Nanobody mutants against a Moraxellaceae type IV pilin

The target is a type IV pilin protein from Moraxellaceae: MIVVAILGVLAAIAYPSYQRYVIKTKRADMMVEMQQISSKIEANKTTYRRYDRIPLNTIFTNTVSGTGTTFPNSGTPIYNITITPSSGTTLGGEQWTLTAKPIVGGKMASDGDLTLNHRGVKCRTTITPCTGNNWN

The starting nanobody, numbered sequentially along its chain: QVQLQESGGGLVQAGGSLRLSCAASGTSSRVINWGWYRQAPGKERELVAGIVEGRNINYADSVKSRFTISRDNAKNTVYLQMNSLKPEDTAVYYCAAMFEDDVFEDYWGQGTQVTVSS

Predicted structure:
């Protein structure tokens, strides 16, 4: 009985920490993808010479639908990624903002949206006010 | 115009049950993700239960085994069966939907109050 009680207490302490760790890990994965997309935009600016000429399918890893895509590109999606402004199938201009929105009903649903803009300003919508210094 | 309408909220004693419903109207598009969220006063909105891609079900740990999410695709409706209610379940409950033809826009209901008295 004592051993079962001790294991129960340890599990009660460890489980919330594990859940926080899983959430942070998935958020960090999304953050890495968002930064990679930003780098692809700048690389493609060299090729296409205008931001409004950069095809969205050159900056997103997964299949593009409308103005966005999903992440991860395999398995059950956990975020929808969009970019504004957009024009048809291209980026709409230099002053862009990427938004990663947790999918409805998914594991990240309470974690808030992540944004990254063309100046490198980072926000997570559960952090109020947004200071632009990290996504946490 | 797409609308989500919640129903089934109200006042209930601790240990009781409620069944929430949310119907989507104003579109012919299929709902692929459903979510029940709640917001208690002074707290952040949190996911209670969700259906992802029509079949993957997620529950908040605090409601696991007590709440059951289900849906009726013919009626474009999602349900939340809430059993063994506790005072800490008191909140405004919102339904949310993501539609197949626009996965980048989330639609939200107006919310329904659930109050659990001790």

Nothing here has been measured, and every structure and effect on binding is a model's prediction.

The first mutant combines G50P, N56S, N58R and A96S. Binder N58, in CDR2, hydrogen-bonds to the backbone of target G105, while binder G50, N56 and A96 only graze target G105, T76 and V104, respectively. Predicted binding is far weaker, and the starting sequence remains the working design. The mutant has no reliable pose. Arginine may be too long to preserve the backbone bond, or proline may distort the CDR2 strand, but the mutations cannot be judged separately.

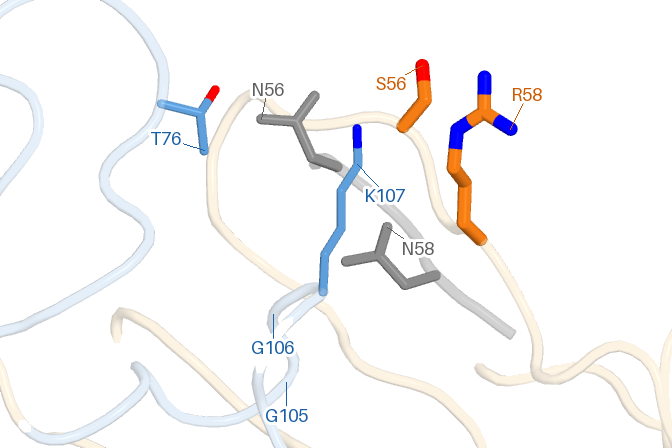
N58R and N56S laid onto the earlier pose near target T76 and G105 to K107, with old side chains gray, new ones orange and target residues blue. In every panel, a dashed line is a polar contact in that particular model; the text follows the consensus of the predictions, so the two can differ.

M98E changes a CDR3 methionine that rests against target V104. It is predicted to boost binding and becomes the working design. The glutamate keeps that packing, hydrogen-bonds to target N80 and the V104 backbone, and forms a salt bridge with target K101. Elsewhere, binder N33 picks up target I103, and binder V52 and N56 settle against target T76, while binder N33 and L47 lose hydrogen bonds to target V104 and S110. The likely advantage is that glutamate has enough carbon chain to lie against the valine and a carboxylate for the polar groups around it.

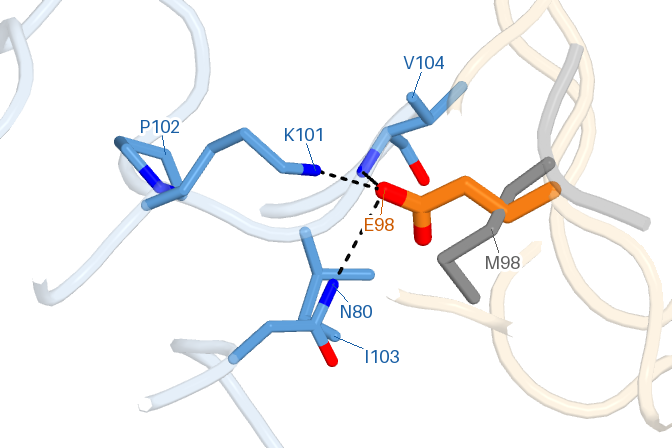
M98E with target N80, K101, I103 and V104.

Next come G54S, R55G and N56E in CDR2, with V103I in CDR3. Binder G54 and R55 have no lasting target contact, N56 packs and hydrogen-bonds with target T76, and V103 bonds through its backbone to target N80. This mutant ranks higher, and all four mutations are carried forward. Binder E56 trades T76 for a salt bridge with target K107, and binder I103 adds packing on N80 to the backbone bond. Binder S54 brushes T76, and G55 stays clear. Binder D106 also pairs with target K101, E98 packs against target I103, and L47 recovers its bond to target S110, though a few other packing contacts go. An acid near K107 and the loss of a nearby arginine plausibly suit this lysine-bearing surface, but no mutation can take sole credit.

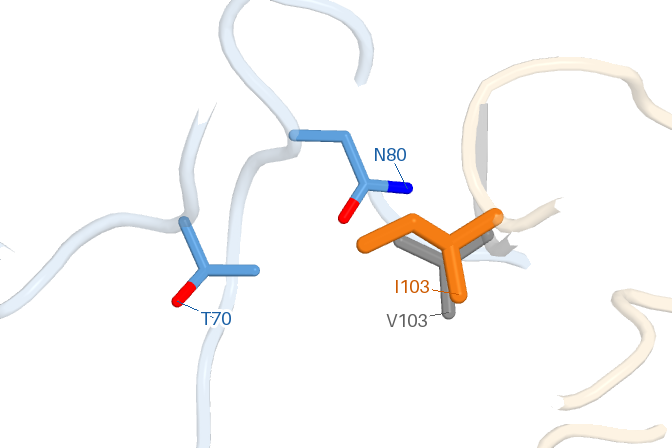
V103I with target T70 and N80.

I57L alters a CDR2 residue with no persistent target contact, and its companion D106S replaces the CDR3 aspartate that lies against target K101 and V104 and forms a salt bridge with the lysine. The pair comes out ahead in the prediction and joins the working design. Binder L57 still makes no contact, and S106 only skims K101 and V104. The contacts do not explain the gain, although it suggests that this salt bridge is dispensable.

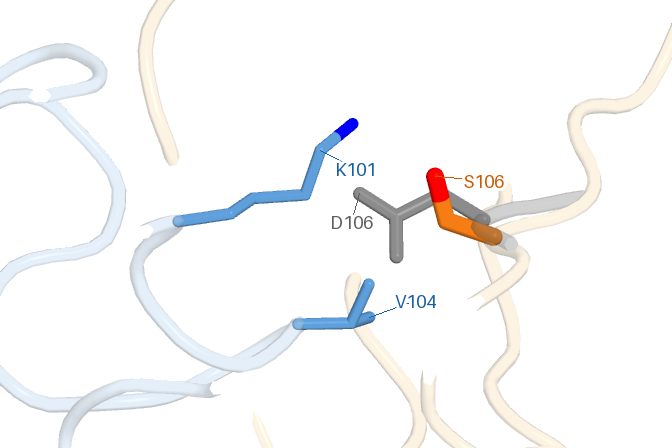
D106S with target K101 and V104.

E53G and D101S remove acids from binder CDR2 and CDR3, neither in steady contact with the target. Predicted binding is about the same, so the working design stands. The replacements make no contact either, and these charges probably contribute little to recognition.

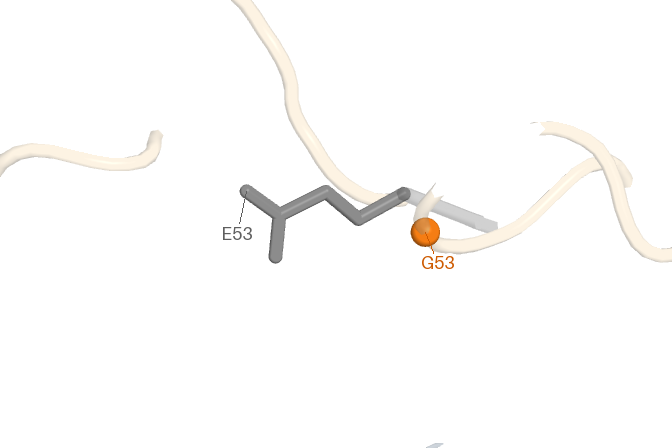
E53G, with no target residue close enough to draw.

Another mutant joins S28D and R30K in CDR1 to L57I and D101S, all at positions that stay off the target. It ranks level with the working design and is not kept. No contacts appear at these sites. Restoring isoleucine at 57 without evident cost hints that D106S mattered more in the earlier pair, though the accompanying mutations leave that uncertain.

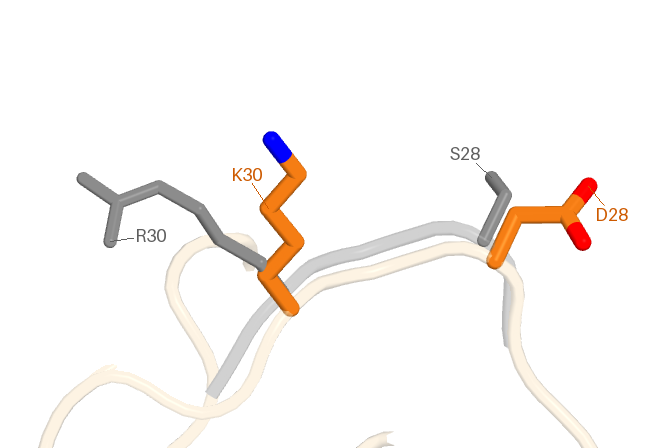
S28D and R30K, with no target residue within drawing range.

S28D is then paired with V52I. Binder S28 is away from the interface, whereas V52, in CDR2, sits against target I103 and G105. The prediction shows neither gain nor loss, and the working design is unchanged. Binder D28 finds no partner and I52 covers the same residues as valine, so the extra carbon seems to fit without adding anything useful.

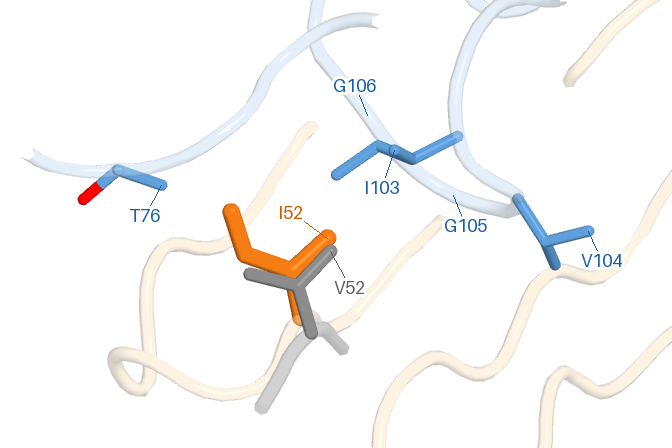
V52I with target T76 and I103 to G106.

V52I by itself tests the same contact with target I103 and G105. Again predicted binding holds steady, and valine stays. Isoleucine reproduces the packing, which suggests that either branched hydrophobic side chain serves and that S28D was not masking an effect.

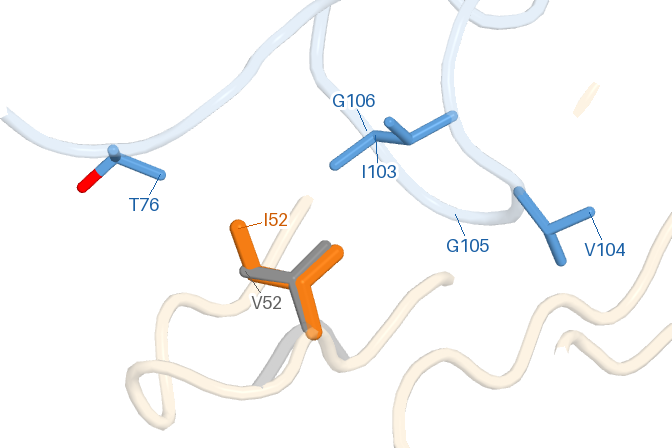
V52I alone, beside target I103, V104 and G105.

G35D, S54T, F104L and S106T span all three CDRs. Binder F104 lies across target S65, G68, T69, N80 and T82, a largely strand-built surface. The others touch lightly: binder G35 at target V104 and G105, S54 at T76, and S106 at K101 and V104. The result is a large predicted loss, with no dependable pose, and the mutant is dropped. Leucine may cover the small polar residues less well than a flat ring, and aspartate at 35 may bury a charge against the target loop. Either could account for the loss.

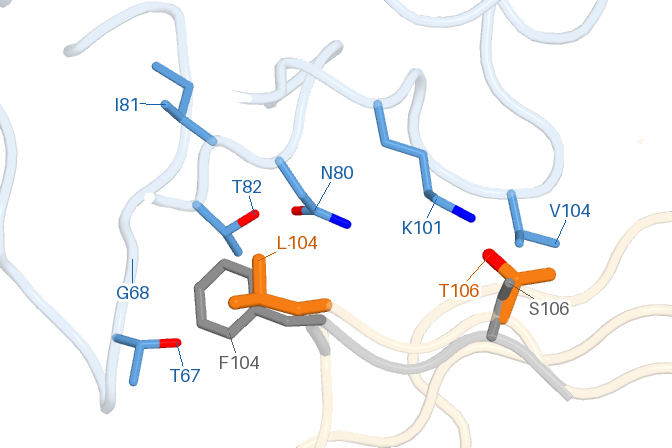
F104L and S106T laid onto the earlier pose, near target G68, N80, T82, K101 and V104.

On its own, S28D adds a charge at a CDR1 position that does not engage the target. The ranking is essentially unmoved, and the mutation is left out. The aspartate makes no contact, in line with the other mutants that carry it.

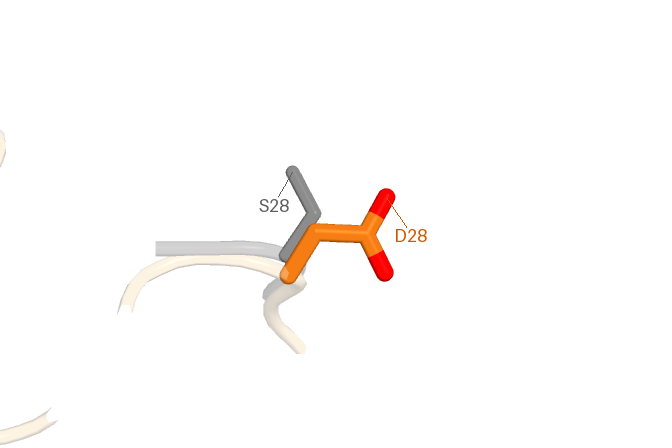
S28D, with no target residue near enough to show.

The next set is N33V, I51E, E56D and I103L. Binder N33, in CDR1, packs against target V104, and I51 just reaches target G105. Binder E56 holds the salt bridge to target K107, and binder I103 both packs and makes a backbone bond with target N80. Together they are predicted to diminish binding sharply, and none is kept. The model cannot place this mutant with confidence. Position 51 usually points into a nanobody's core, where glutamate would be disruptive, and the shorter aspartate may fall short of K107, but neither explanation is tested alone.

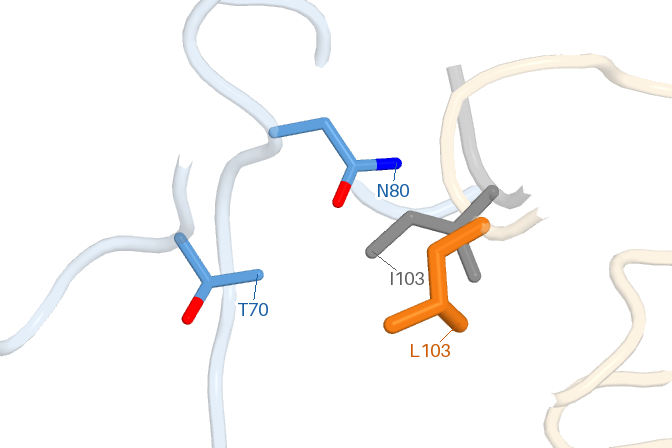
I103L with target T70 and N80.

G35M and V52Y enlarge two binder residues facing the same target loop, G35 lightly touching V104 and G105, and V52 packed against I103 and G105. The mutant ranks far lower, lacks a credible pose and is set aside. Crowding is the likely cause: position 52 accepts isoleucine, but a tyrosine ring needs much more room, as does methionine in place of glycine.

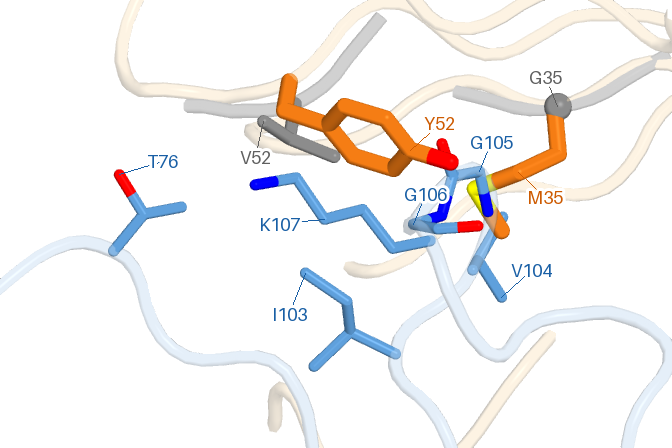
V52Y and G35M laid onto the earlier pose beside target T76 and I103 to K107.

G50Y, V52N, E98F and F104N are made together. Binder G50 grazes target G105, and V52 rests on target I103 and G105. Binder E98 hydrogen-bonds to target N80 and the V104 backbone and packs against target I103 and V104, while binder F104 covers the patch around target T69 and T82. This combination comes out far behind in the prediction, without a trustworthy pose, and is not adopted. Phenylalanine cannot make the glutamate's side-chain hydrogen bonds, the asparagines give up hydrophobic surface, and tyrosine may crowd G105. Their shares of the loss are unknown.

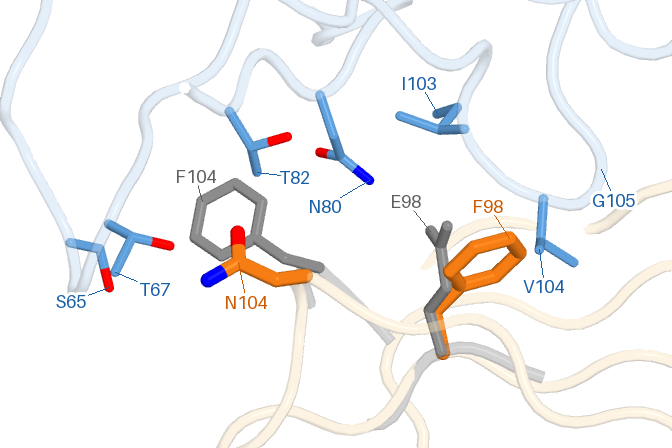
F104N and E98F laid onto the earlier pose, with target S65, N80, T82, I103 and V104.

G35H changes only the binder glycine that sits just within reach of target V104 and G105. Predicted binding is much weaker, so glycine stays. No reliable pose emerges, and here a single mutation is responsible. The target loop probably needs the space that a side chain would fill, a reading that also fits the mutants with aspartate or methionine at 35.

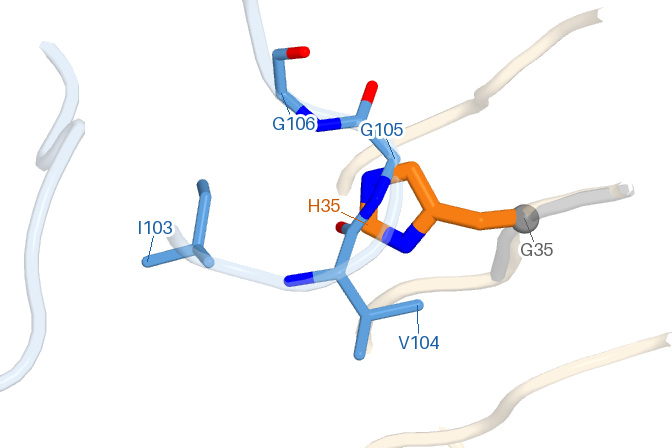
G35H laid onto the earlier pose beside target I103 to G106.

E53G alone removes a CDR2 glutamate with no stable target contact. It makes no appreciable difference to the prediction and is not carried forward. Glycine is equally uninvolved, as it was alongside D101S.

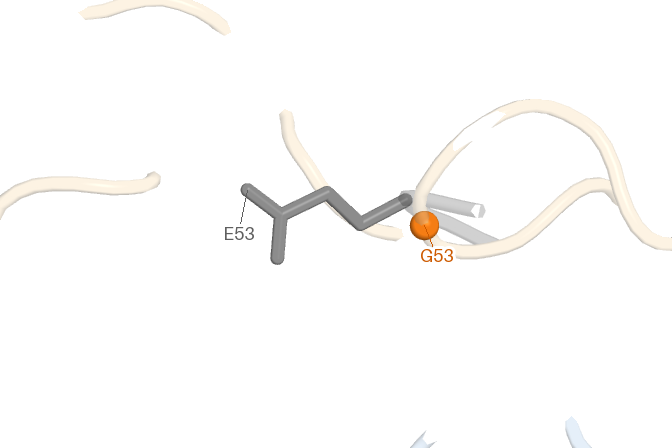
E53G alone, with no target residue close enough to appear.

The best design overall carries G54S, R55G, N56E, I57L, M98E, V103I and D106S. It ranks far higher than the start in predicted binding, and its modelled interface is moderately confident.

Its sequence is: QVQLQESGGGLVQAGGSLRLSCAASGTSSRVINWGWYRQAPGKERELVAGIVESGELNYADSVKSRFTISRDNAKNTVYLQMNSLKPEDTAVYYCAAEFEDDIFESYWGQGTQVTVSS

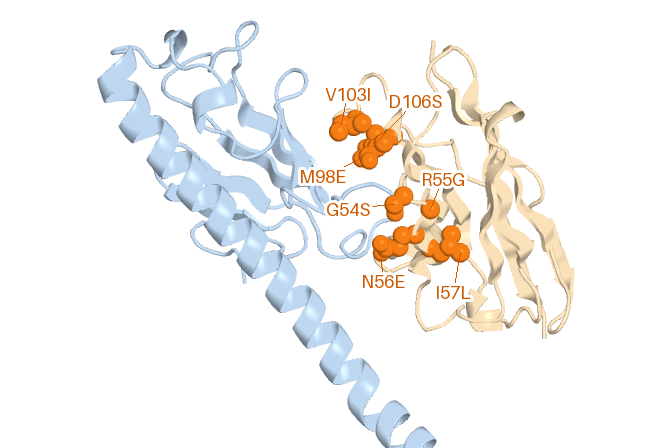
The final complex, with the target pale blue, the binder pale orange and the side chains that differ from the start as orange spheres.

The predictions favor a binder that fits closely around the target loop from I103 to S110. Binder Y37 and N58 supply polar groups for the G105 backbone, L47 packs on G105 and A109, and N33 and A96 lie against V104. Binder position 52 suits valine or isoleucine against target I103. Glutamate at binder 98 is the one individually demonstrated predicted gain, and its hydrogen bonds to target N80 and the V104 backbone persist in the final model, whereas its salt bridge to K101 does not. The favored design also has glutamate at 56 facing target K107, isoleucine at 103 against target N80, and the aromatic F104 over the neighboring strands, although none of these was varied alone.

The clearest thing to avoid is a bulky side chain at binder 35, where the predictions favor glycine. Replacing binder G50, N58 or F104, or putting tyrosine at 52, also looks risky, on evidence from combined mutants only. An acid at binder 106 appears unnecessary, and the changes tried at 28, 30, 53 and 101 offer no predicted benefit.